# Interface edits in a nanobody designed against a Parcubacteria nucleotidyl transferase domain protein

Target sequence: MSFDKSSKEKRGGTRNSVAIILAAGRGIRLRPLSDASPKCLIPVGEFSILYRQIKSLQTHGIKKIILVVGFMAEKIKRYTEEAFPDLKIQFVYNHQFEVTNTIYSLALAAKTVMPGTEVFLLNGDVVFDPNIISLLQNAECDESYVAAQMGLCTEEEIKIELASDKSVARLSKKIPPTRAIGEAIGINKFSPKFFIELKKSLKSLKDAYPMEYFEYAVEHVLNSGAKIYPLDIKELKAIEIDFLDDLNRAQNEVLPFLS

Starting nanobody sequence: QLQLVESGGGLVQAGGSMRLSCAASGTITDYIVGWHRQAPGKQRELVAKILDDDTNYDDSVKGRFTISRDNTKNTVYLQMNSLKVEDTAVYYCAAVDKDEKRPQYWGQGTQVTVSS

The target was a nucleotidyl transferase domain-containing protein from the Parcubacteria group, and the binder was a 116-residue nanobody (VHH). All structures and effects were computed rather than measured, each effect resting on how a predictive model rated the interface. Residues are numbered sequentially along each chain, not by an antibody scheme.

The site centered on a target loop running from G151 to E157 and a helical segment at P177 to R179. In the starting model, binder residues H36, L46, K49 and V96 surrounded the loop's hydrophobic L152, while CDR3 followed its acidic end and reached target E240 and R249. CDR1 and CDR2 met the helical segment. The binder's framework also reached target K234 and E235 through Q43, and target K166 through D59.

## CDR3 along the acidic loop

The predicted grip of the T55Y/K98N variant on the target loosened sharply. In CDR2, T55 had made no steady contact, and Y55 only grazed target T178. In CDR3, N98 kept the backbone-to-backbone hydrogen bond that K98 had made with target E155 and added further hydrogen bonding and packing there. Binder N56 and Q104 also gained hydrogen bonds to the target backbone, but the salt bridge from binder D59 to target K166 was lost. Removing a positive charge beside an acidic loop may have outweighed the gains, although neither edit was tested alone. The starting design remained the running best.

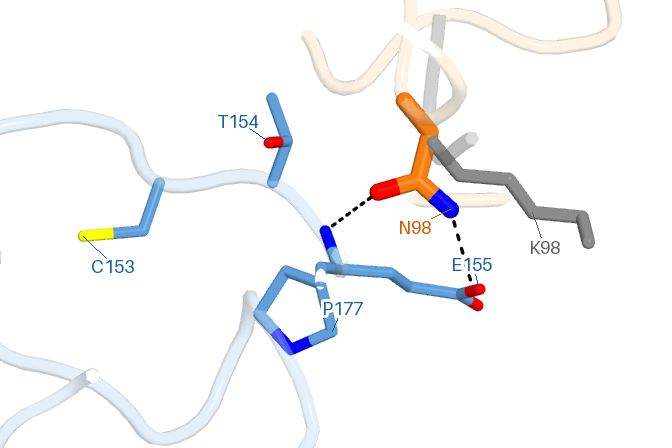
The K98N edit near target C153, T154, E155 and P177, with the old side chain in gray, the new one in orange and target residues in blue. Each close-up shows one of several predicted models, with close polar atoms joined by dashes; the discussion ignores those that don't recur across predictions.

With D99H and R102N, both in CDR3, the binder was predicted to bind the target more tightly. D99 had lain at the fringe of target E155 and E156, whereas H99 formed a hydrogen bond to E155. R102 had rested against target R249, bringing two positive charges together, and N102 kept that packing while adding a hydrogen bond. Binder K98 also settled against E155. Each edit removed a charge from beside a like charge, so either or both may have relieved repulsion. Both were carried forward.

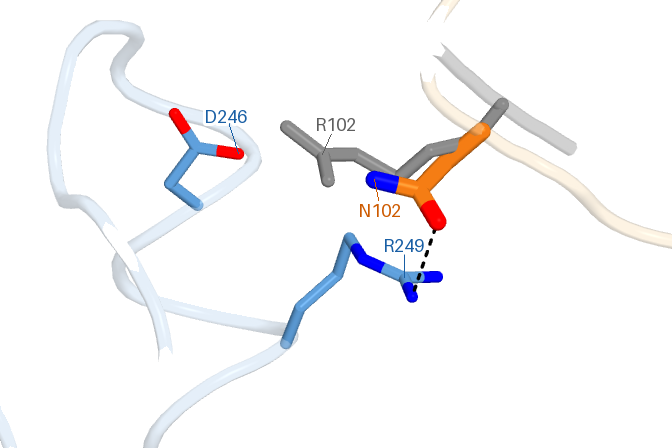
The R102N edit beside target D246 and R249.

## CDR2 at the helical segment and CDR3 at L152

Modeling suggested that D54E with N56T, versus the running best, greatly loosened binding to the target. Both original CDR2 residues had lain against target T178, and D54 had also hydrogen-bonded to it. The variant could not be placed on the target with confidence, so its contacts were unknown. A longer acid or a β-branched threonine may have fitted poorly against the helix. Neither edit was kept.

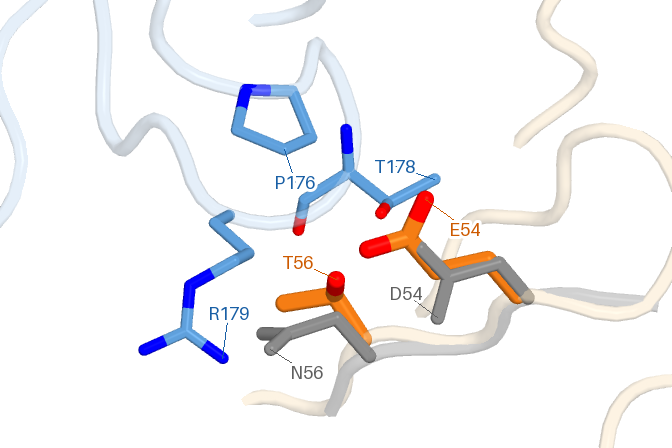
D54E and N56T, superimposed on the earlier design's pose, with target P176, T178 and R179.

The computed grip of the N56L/V96L variant was much looser than that of the running best. In CDR2, L56 extended its contact from target T178 to R179, and in CDR3, L96 added target C153 to the valine's partners, L152 and T154. Binder I32 and K49 gained contacts too. However, framework L46 came away from target G151 and L152, and the backbone of binder E100 lost its hydrogen bond to target T154. The leucines may have gained local packing by shifting the binder on the loop, and both were discarded.

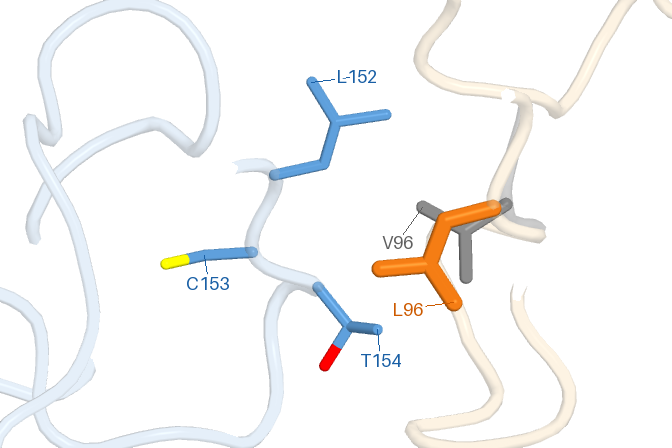
The V96L edit against target L152, C153 and T154.

## The CDR loops from P177 to R249

With I32V and E100Y, the binder appeared in the model to hold the target more tightly. In CDR1, the smaller V32 preserved the contact with target P177. In CDR3, Y100 kept the hydrogen bond to target T154, which came from the binder's backbone and so did not require glutamate. Binder K101 regained a contact with target E156 seen in the starting design, while H99 lost its hydrogen bond to E155. These small shifts did not clearly explain the gain, although removing a negative charge near the acidic loop may have helped. The variant became the running best.

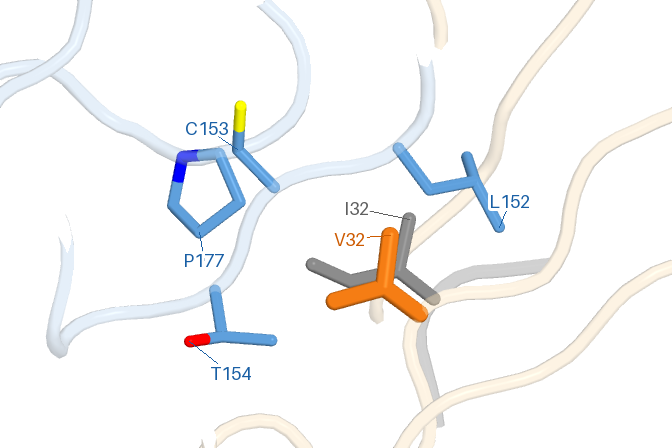
The I32V edit with target L152, C153, T154 and P177.

The modeled complex suggested that D54E with N102R loosened binding relative to the running best. D54 by then only packed against target T178, and E54 did the same. Restoring arginine at binder position 102 exchanged the hydrogen bond to target R249 for a close pair of positive charges. Target L152 also lost contact with binder H36 and gained it with V32. Renewed repulsion was a plausible cause, consistent with the earlier R102N variant, though E54 may have contributed. The running best was unchanged.

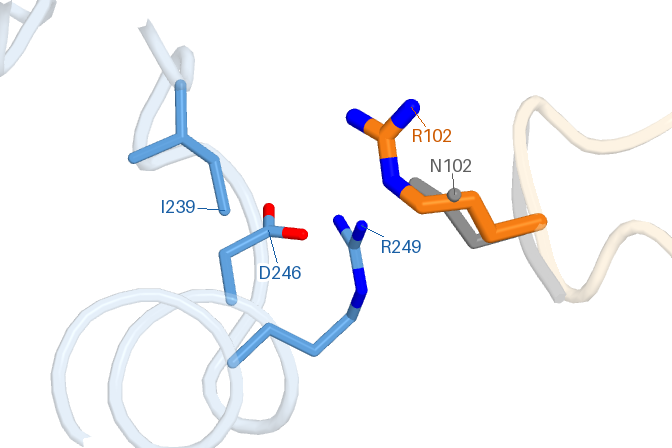
The N102R edit near target I239, D246 and R249.

The grip of the V33I/N102I variant on the target was predicted to loosen. In CDR1, position 33 only brushed target L152 with either side chain. I102 still lay against target R249, but its nonpolar side chain could not accept a hydrogen bond, and the backbone bond from binder Y100 to target T154 also disappeared. This suggested that position 102 benefited from polarity as well as from losing its positive charge, although V33I was not tested separately. Neither edit was retained.

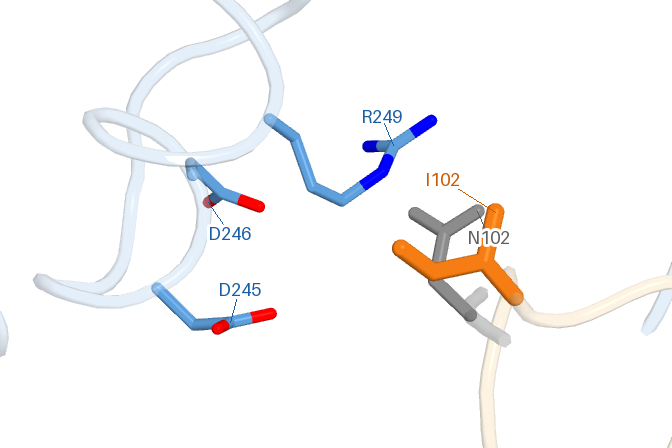
The N102I edit near target D245, D246 and R249.

## The rim of the L152 contact and the CDR3 lysines

With D54P and A94P, the binder was expected to bind far less tightly. D54 had contacted target T178, while A94, at the base of CDR3, had scarcely reached target L152. No reliable bound arrangement emerged. Proline restricts the backbone and removes its amide hydrogen, so either edit could have distorted the structure supporting the binding loops. Both were dropped.

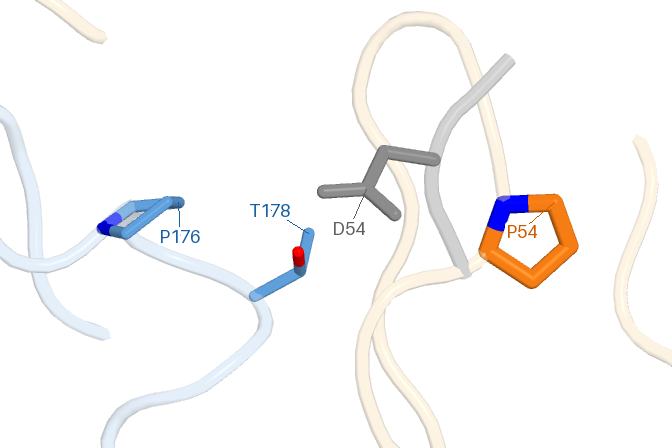
D54P, superimposed on the earlier design's pose, with target P176 and T178.

Modeling indicated that G34K with Y100H, versus the running best, weakened binding substantially. G34 in CDR1 had been in marginal contact with target L152, and Y100 had bonded to target T154 through its backbone. The variant's position on the target was uncertain. Because position 100 had made its bond as both glutamate and tyrosine, suspicion fell more on the long, charged lysine beside a hydrophobic contact, but this remained an inference. The edits were not carried forward.

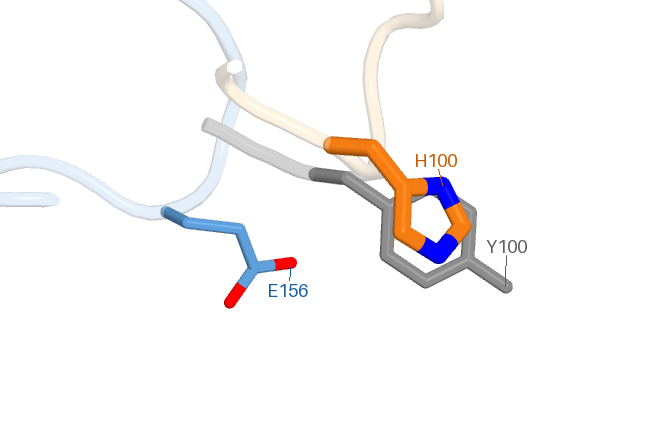
The Y100H edit beside target E156.

The modeled grip of the K98W/K101R variant slackened greatly. In the running best, K98 had packed against target E155 and paired with its backbone, while K101 had lain along target E156 and E157 and formed salt bridges with the strand residues E183 and E240. The variant gave no dependable complex to inspect. Tryptophan added bulk and removed a charge suited to this acidic surface, and arginine, though still positive, may not have fitted where lysine did. Both lysines stayed.

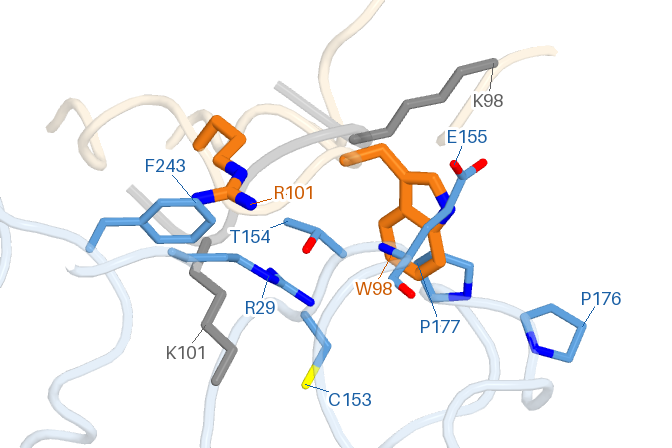
K101R and K98W, superimposed on the earlier design's pose, with target R29, C153, T154, E155, P176, P177 and F243.

## Between the target loop and the helical segment

With L51Y and V96L, the binder was computed to bind much less tightly. In CDR2, Y51 traded the leucine's packing against target P177 for a hydrogen bond to E155. L96 again added target C153 to its contacts, and binder Q104 reached L152. Elsewhere in CDR3, Y100 lost its backbone bond to T154, K101 its packing against E156, and N102 its hydrogen bond to R249. Both V96L variants lost the T154 bond, suggesting that leucine displaced CDR3, although each carried a second edit. The running best stood.

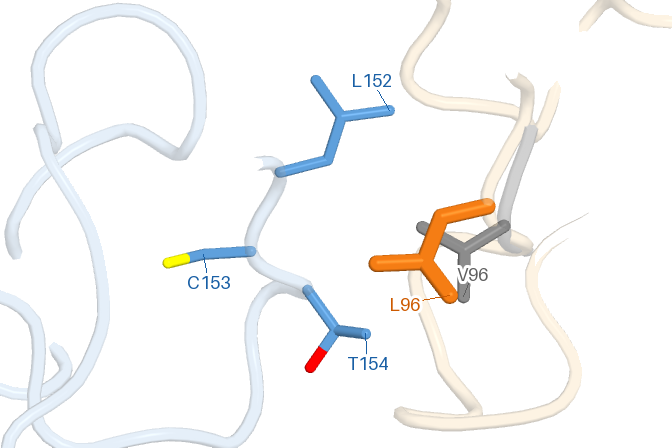
The V96L edit alongside target L152, C153 and T154.

The prediction for K49F with A94Y was much looser binding than for the running best. K49 in CDR2 had linked the two parts of the site, packing against target L152 and T178 and hydrogen-bonding to the backbone of T178 and A180. No trustworthy placement was found for the variant. A phenylalanine side chain could not supply those bonds, and tyrosine may have crowded target L152, which A94 had only skimmed. Neither edit was adopted.

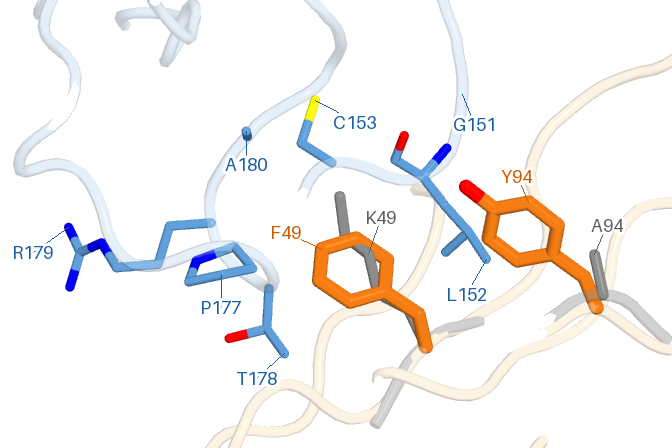
K49F and A94Y, superimposed on the earlier design's pose, with target G151 to C153 and P177 to A180.

The expected grip of the A94F/K98L variant loosened markedly. The model did not settle on a binding mode, leaving no new contacts to compare with those of binder A94 at target L152 and binder K98 at target E155. Excess bulk at position 94 and loss of charge at position 98 were each consistent with earlier variants, but their effects could not be separated. Both edits were set aside.

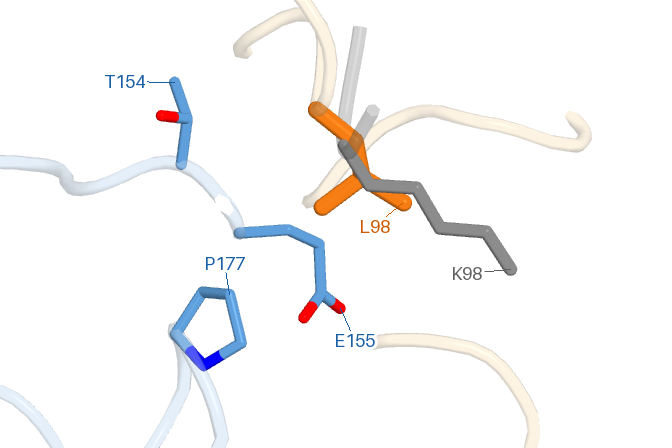
The K98L edit near target T154, E155 and P177.

With K49L and D54N, the binder was predicted to hold the target far less tightly. Both original residues had contacted target T178, and the variant again lacked a well-defined bound position. Like phenylalanine, leucine offered hydrophobic surface without the amino group that bonded to the target backbone at T178 and A180. That loss was a reasonable explanation, though D54N could also have mattered. The running best was retained.

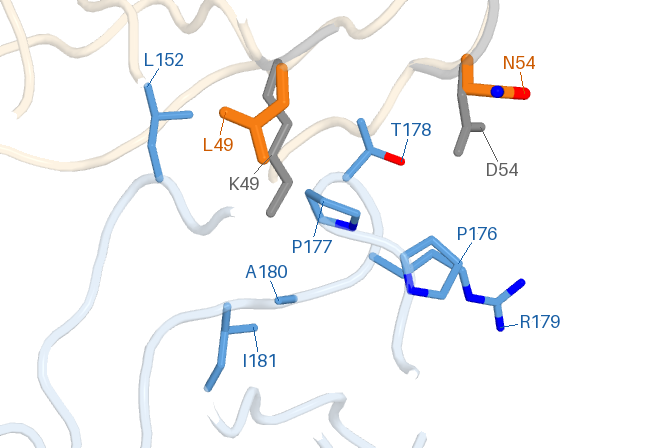
K49L and D54N, superimposed on the earlier design's pose, with target L152 and P176 to I181.

## The interface as a whole

The best design overall carried I32V, D99H, E100Y and R102N. Its interface was modeled with confidence, and it was predicted to bind far more tightly than the starting nanobody.

Final sequence: QLQLVESGGGLVQAGGSMRLSCAASGTITDYVVGWHRQAPGKQRELVAKILDDDTNYDDSVKGRFTISRDNTKNTVYLQMNSLKVEDTAVYYCAAVDKHYKNPQYWGQGTQVTVSS

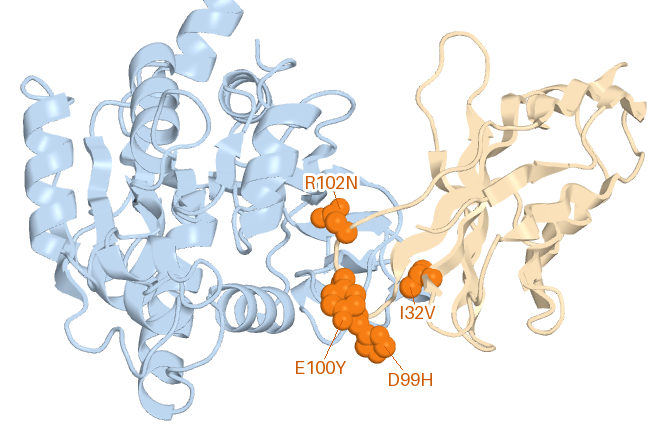
The final complex, with the target in pale blue, the binder in pale orange and side chains that differ from the start as orange spheres.

Because edits came in pairs, the preferences of single positions remained inferences. Around target L152, the predictions favored a close fit from binder H36, L46, K49 and V96, with small residues at 34 and 94. At the helical segment, they favored aliphatic side chains at 32 and 51 against target P177, the short polar D54 and N56 against T178, and a lysine at 49 to bond with the target backbone.

Along the acidic loop, the predictions favored lysines at binder positions 98 and 101, nonacidic residues at 99 and 100, and intact backbone hydrogen bonds to target T154 and E155. Opposite target R249, they favored a neutral hydrogen-bond acceptor such as N102. They disfavored like charges facing across the interface, hydrophobic replacements for K49, proline at 54 or 94, and extra bulk around L152, even where it added local contacts.